Biochemist: The target is cytochrome c prime from Pseudomonadota, with this sequence: MRAFSTLAFAAVVATVALPASAQFAKAEDAIKYRQSALSVLGTHFSRLGAMANGKMPFDAKSAQESAEVVAFMSKLPWAGFGAGTEGGKAKPEVWKEQAKFHDLSGKMEAEVVKLNAAAKTGNLDNLKTAFGPAANSCKSCHDSFRNK

The starting design is a 93-residue minibinder: SEEEIRREELKEFVLENKDEFKEIGFDATPTVFGDAQEKKENLEDEDLSEEELDEFMEDDAVDLFSEKIKEEFGLEFSREEIKILMENMYKLL

In silico complex, binder last:
């Protein structure tokens, strides 16, 4: 006899390959969680932008610290976008176009990993080179999924 | 001086409206730098100097921040004042 019942169940789960979402008692808690995570991410991303754009003096240690925060926080917001969490500035398309949402969030995660690697070199030119693509990945998601 | 007084007024305005300025920065920063990256990747003007790119980014950033600030507060600022507001937003927030 084939172990068809259990393998079919496991295969379906593996095919979807969705990240496990944190469970929240209320939709409001999920919204607050993702907004808080994105706020921390955005704060440090903006500091990197200011250094890359000459609005703040470049400081290698500060850039390394902020890039590390950006990379770490980039993984957190998505748990707050589970089913039934419509609200805030998120467009309904987040829940209607989940494949695109996950593709763009994954791309953003990949770009901020590269940004972190560039920051670790302590070289401003490396930071500037990596910051643009990371910013573009953020813009792509905002254009598709964020209300103004 | 007059300029120092105005700079302090604009700094205080940012500090009094932290949440609004954090949201404005969250909206504007990816667009400004993403647009600059798209231009750089296209290479159709291939000889854009770092100085020319920086000027483009500053002009676009001022325009976008002016729009966002007007949308949020109903206020218009001169381009120089927008630069001061952006400076304080990035340094303090």
């Amino acid at each position: 006899m084939r172990a068809f019942s259990t393998l079919a169940f496991a295969a379906v789960v593996a095919t979807v390959a969705l990240p496990a979402s944190a469970q929240f008692a209320k939709a409001e808690d999920a919204i607050k969680y993702r907004q808080s995570a994105l706020s921390v991410l955005g704060t440090h991303f903006s500091r990197l932008g200011a250094m890359a754009n000459g609005k703040m003096p470049f400081d290698a240690k500060s850039a390394q610290e902020s890039a590390e925060v950006v990379a770490f926080m980039s993984k957190l917001p998505w748990a707050g976008f589970g089913a039934g969490t419509e609200g805030g500035k998120a467009k309904p398309e987040v829940w209607k176009e989940q494949a695109k949402f996950h593709d763009l969030s994954g791309k953003m995660e990949a770009e901020v990993v590269k940004l972190n690697a560039a920051a670790k070199t302590g070289n401003l030119d490396n930071l500037k080179t990596a910051f643009g693509p990371a910013a573009n990945s953020c813009k792509s998601c905002h254009d598709s999924f964020r209300n103004k | 001086s007059e300029e120092e007084i105005r700079r302090e007024e604009l700094k205080e305005f940012v500090l009094e409206n932290k949440d609004e300025f954090k949201e404005i920065g969250f909206d504007a920063t990816p667009t400004v730098f993403g647009d600059a990256q798209e231009k750089k990747e296209n290479l159709e003007d291939e000889d854009l100097s770092e100085e020319e790119l920086d000027e483009f980014m500053e002009d676009d950033a001022v325009d976008l921040f002016s729009e966002k600030i007007k949308e949020e507060f109903g206020l218009e600022f001169s381009r120089e004042e927008i630069k001061i507001l952006m400076e304080n937003m990035y340094k303090l927030l």

How does it sit on the target?

Structural biologist: Mostly through its second helix. There, binder Phe26, Thr29, Pro30 and Phe33 lie against a helical target surface that includes Gly42, Phe45, Gly49, Phe131, Cys138 and His142. Around them, acidic binder residues pair with target lysines and Arg146. All the structures and outcomes we discuss are computed, so they are plausible but unconfirmed by measurement.

Biochemist: The first round changes binder aspartate 35 to tyrosine, in the second helix. What happens?

Structural biologist: It is expected to hurt. Asp35 forms a salt bridge with target Lys139, which a neutral ring cannot replace. That may be the cause, but the variant cannot be placed reliably. Asp35 stays.

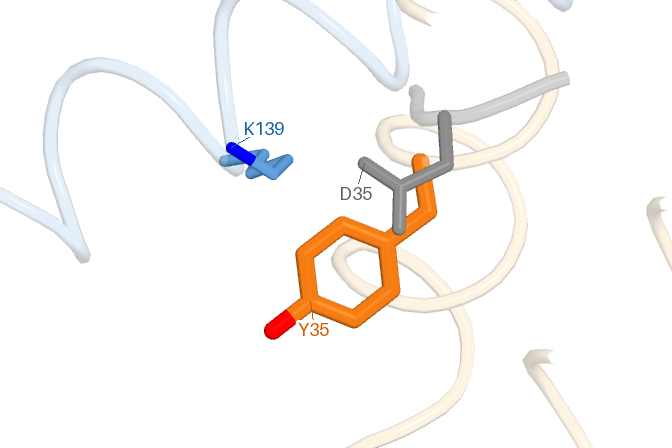
Aspartate 35 to tyrosine beside target Lys139, with the old side chain gray, the new one orange and the target's residues blue. In every panel, a dashed line is a polar contact in that particular model; the text follows the consensus of the predictions, so the two can differ.

Biochemist: What about phenylalanine 26 to proline, in the same helix?

Structural biologist: That underperforms badly in silico and is dropped. Phe26 rests against target Leu38, Gly42, His142 and Arg146. The variant's position is uncertain, but proline removes a broad aromatic surface and may also distort the helix.

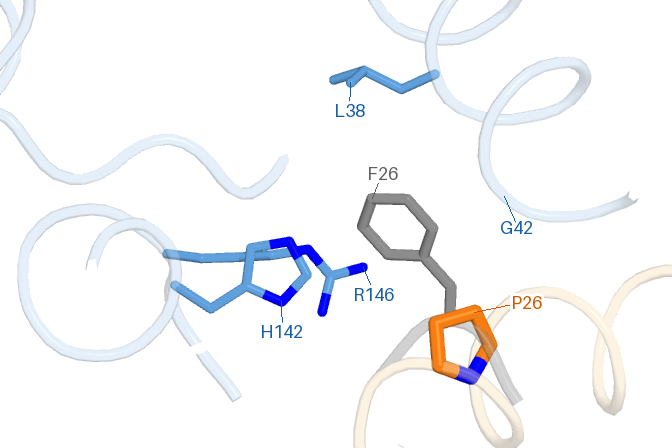
Phenylalanine 26 to proline, overlaid on the earlier design's pose, with target Leu38, Gly42, His142 and Arg146.

Biochemist: And glutamine 37 to glutamate, further along?

Structural biologist: Predicted affinity is essentially unchanged. Both similarly shaped side chains touch target Gly132 and Pro133. Binder Asp35 and Glu38 gain packing against target Lys139 and Asn136, respectively, without evident benefit, so Gln37 remains.

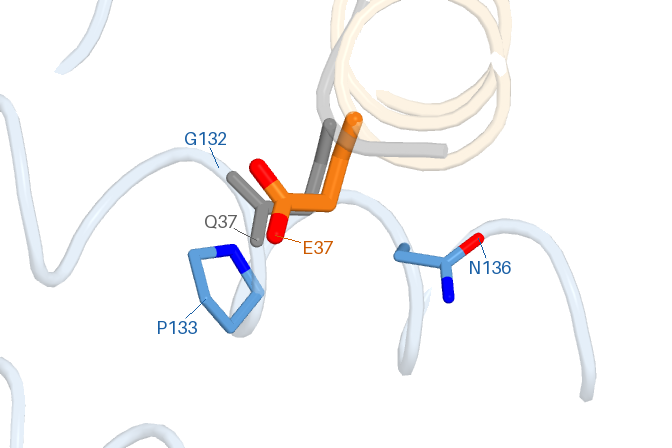
Glutamine 37 to glutamate, with target Gly132, Pro133 and Asn136.

Biochemist: How does glutamate 23 to leucine fare, earlier in that helix?

Structural biologist: It is expected to reduce affinity, so Glu23 is retained. The glutamate forms salt bridges with target Lys89 and Arg146. No dependable arrangement emerges for the variant, but leucine presumably suits those positive charges poorly.

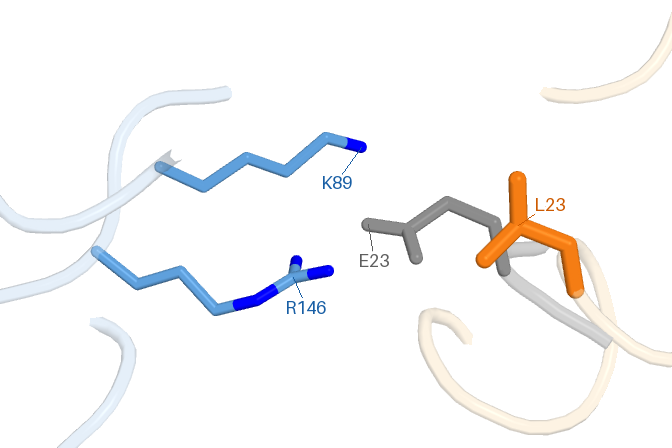
Glutamate 23 to leucine, with target Lys89 and Arg146.

Biochemist: What comes of proline 30 to threonine, also in the second helix?

Structural biologist: It is expected to help greatly, and becomes the running best. Pro30 touches target Cys138 and Lys139, whereas Thr30 meets Phe45 and Ala135. Its neighbours adjust: binder Phe26 trades target Leu38 and Arg146 for Phe45 and Cys138, binder Thr29 gains target Phe131, and binder Phe33 loses target Gly49. Threonine restores the backbone amide hydrogen that proline lacks, so the helix may settle more comfortably against the target's aromatic residues.

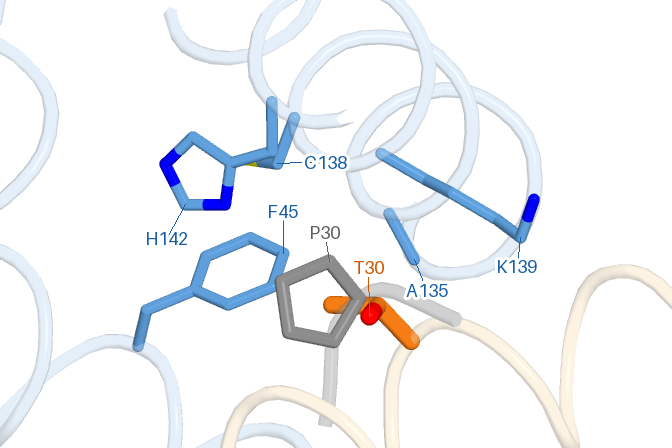
Proline 30 to threonine, with target Phe45, Ala135, Cys138, Lys139 and His142.

Biochemist: On that background, what does aspartate 27 to methionine do, a turn away?

Structural biologist: It outperforms the running best in silico and is carried forward with Thr30. Asp27's salt bridge to target Arg146 gives way to methionine lying against His142 and Arg146. Binder Thr30 gains target Cys138 as binder Phe26 loses it, and cedes target Ala135 to binder Phe33, which also exchanges target Gly132 for Gly49. A flexible nonpolar chain along the histidine and arginine may be worth more here than the charge pair.

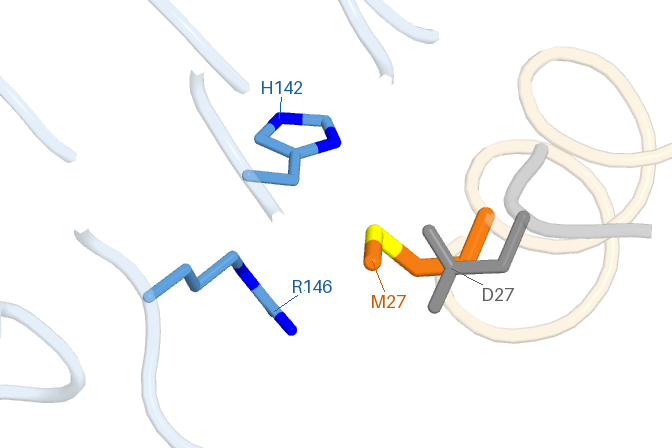
Aspartate 27 to methionine, with target His142 and Arg146.

Biochemist: And lysine 83 to glutamate, in the fourth helix?

Structural biologist: It makes no appreciable difference in silico and is not kept. Neither residue has a lasting contact with the target, which probably explains why reversing the charge matters so little.

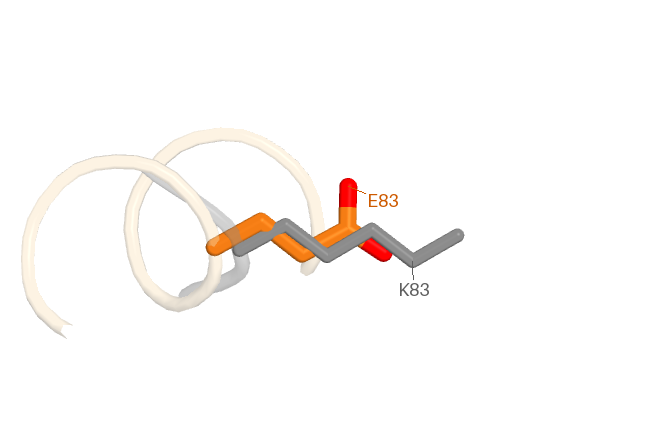
Lysine 83 to glutamate, with no target residue near enough to draw.

Biochemist: Back in the second helix, what about phenylalanine 33 to methionine?

Structural biologist: This substitution is expected to hurt. Phe33 spans target Gly49, Ala52, Asn53, Phe131 and Ala135, while methionine keeps only Asn53 and Phe131. Small glycine and alanine residues seem to leave room that a broad ring fills better. Phe33 stays.

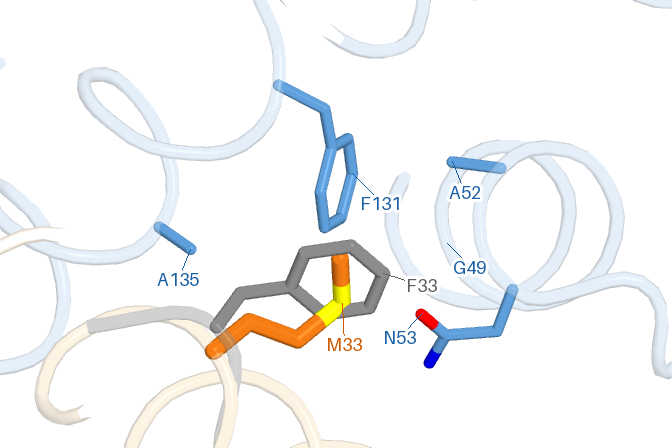
Phenylalanine 33 to methionine, with target Gly49, Ala52, Asn53, Phe131 and Ala135.

Biochemist: What happens with leucine 93 to valine, in the loop at the binder's tail?

Structural biologist: The two are about level in silico, and Leu93 remains. Leucine nestles against target Ser46 and Arg47, with a backbone hydrogen bond to Arg47. Valine touches both but lacks that bond, while binder Thr29 picks up target Phe45. These changes may offset each other.

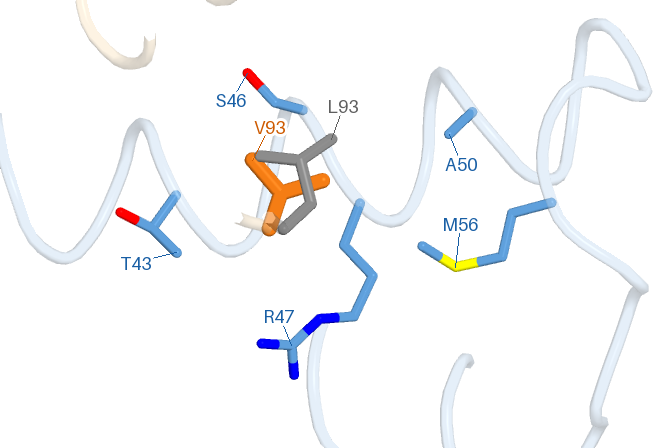
Leucine 93 to valine, with target Thr43, Ser46, Arg47, Ala50 and Met56.

Biochemist: Glutamine 37 to glutamate comes up again, now alongside Thr30 and Met27. How does it do?

Structural biologist: Again it is expected to be neutral. Glutamate keeps target Gly132 and Pro133 and adds Asn136, so an extra contact need not improve a design. The running best retains glutamine.

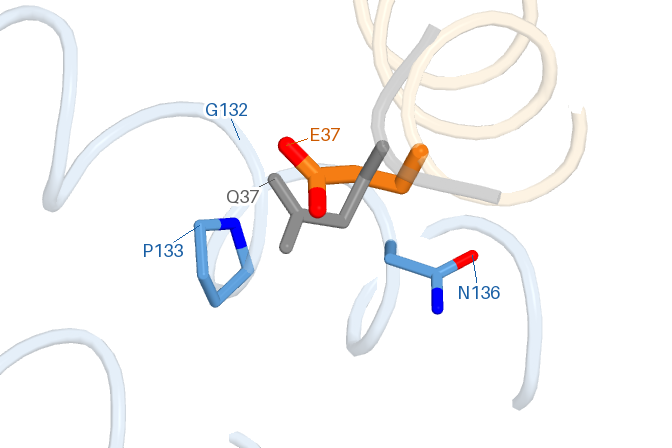
Glutamine 37 to glutamate, beside target Gly132, Pro133 and Asn136.

Biochemist: And glutamate 50 to aspartate, in the third helix?

Structural biologist: Modelled affinity hardly moves, and Glu50 stays. The shorter aspartate loses the salt bridge to target Lys128 and finds no other stable partner. That pair apparently contributes little, perhaps because water competes for both charges.

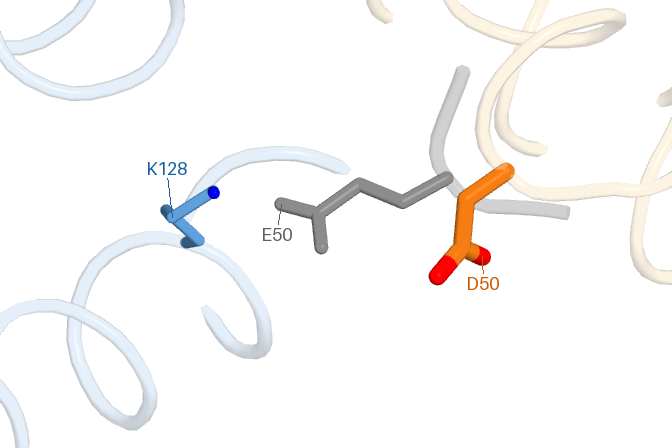
Glutamate 50 to aspartate, with target Lys128.

Biochemist: What does the round with leucine 93 to methionine show?

Structural biologist: It underperforms in silico and is set aside. Methionine keeps target Ser46 and Arg47 and reaches Met56, but the backbone hydrogen bond disappears, as does binder Glu23's salt bridge with target Lys89. Valine loses the same hydrogen bond without penalty, so the salt bridge may be the more relevant loss.

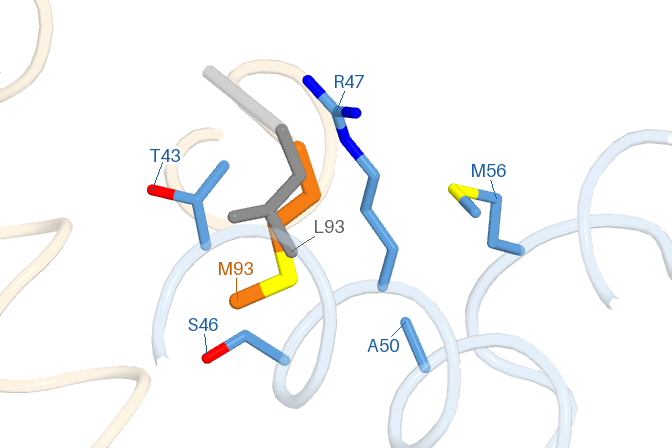
Leucine 93 to methionine, with target Thr43, Ser46, Arg47, Ala50 and Met56.

Biochemist: How about phenylalanine 26 to methionine?

Structural biologist: It is expected to reduce affinity sharply, so Phe26 stays. In the running best, the ring covers target Gly42, Phe45 and His142, while the variant has no trustworthy placement. Methionine suits helices, so its shared outcome with proline suggests that the ring itself matters.

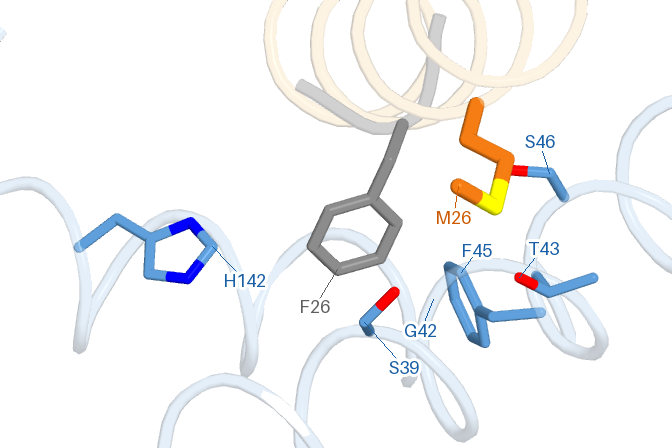
Phenylalanine 26 to methionine, with target residues including Gly42, Phe45 and His142.

Biochemist: And phenylalanine 33 to isoleucine?

Structural biologist: That is expected to hurt severely and is discarded. Isoleucine holds target Phe131 and Ala135 but gives up Gly49, Ala52 and Asn53, and binder Thr29 loses target Phe131 too. A shorter, branched chain probably cannot span this patch.

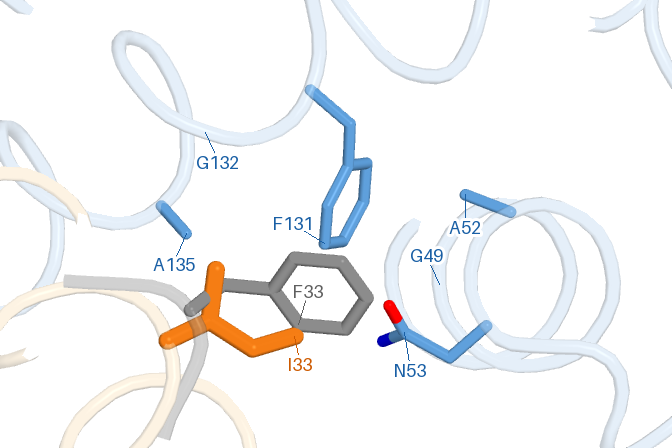
Phenylalanine 33 to isoleucine, with target Gly49, Ala52, Asn53, Phe131, Gly132 and Ala135.

Biochemist: What about phenylalanine 33 to leucine?

Structural biologist: In silico it underperforms by a wide margin, leaving Phe33 in place. Leucine retains only target Asn53 and Phe131, and new packing between binder Asp35 and target Lys139 does not compensate. Hydrophobicity alone seems insufficient here. The contacts don't explain why methionine, with the same partners, suffers less.

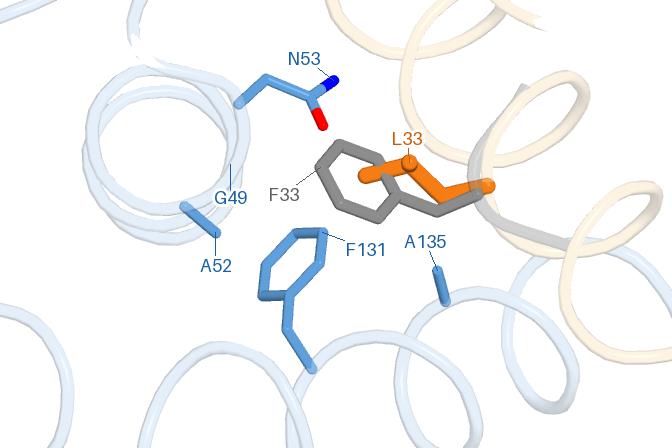
Phenylalanine 33 to leucine, with target Gly49, Ala52, Asn53, Phe131 and Ala135.

Biochemist: Which design is best overall?

Structural biologist: The one combining proline 30 to threonine with aspartate 27 to methionine. It far outperforms the starting design in silico, and its interface is predicted with confidence. Its sequence is: SEEEIRREELKEFVLENKDEFKEIGFMATTTVFGDAQEKKENLEDEDLSEEELDEFMEDDAVDLFSEKIKEEFGLEFSREEIKILMENMYKLL

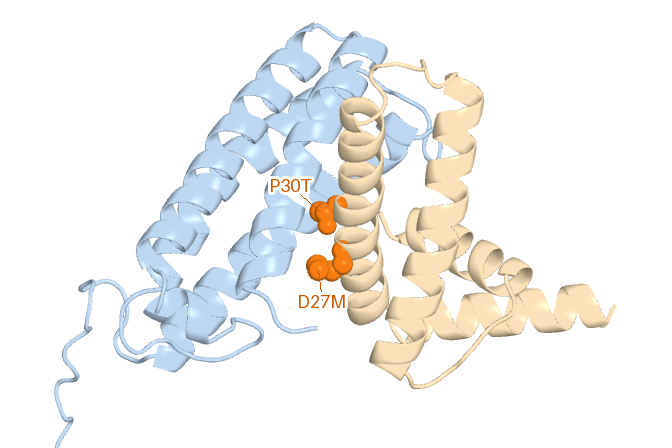
The whole final complex, with the target pale blue, the binder pale orange and the substituted Met27 and Thr30 side chains as orange spheres.

Biochemist: So what does this target want from a binder?

Structural biologist: The predictions favor an interface carried by the binder's second helix, with Phe26 over target Gly42, Phe45 and His142, and Phe33 reaching from target Gly49 and Ala52 to Phe131 and Ala135. Between those rings, they prefer threonine to proline at position 30, against target Phe45 and Cys138, and methionine to aspartate at 27, against target His142 and Arg146.

The value of charge depends on its location. Acidic residues at binder positions 23 and 35 look worth keeping, although only Glu23 retains salt bridges in the final model, while binder Glu50's bridge appears dispensable. Position 37 accepts glutamine or glutamate, and 93 takes leucine or valine more readily than methionine. Above all, the predictions argue against proline at 26 or 30, and against exchanging either phenylalanine for a nonaromatic side chain, even a hydrophobic one.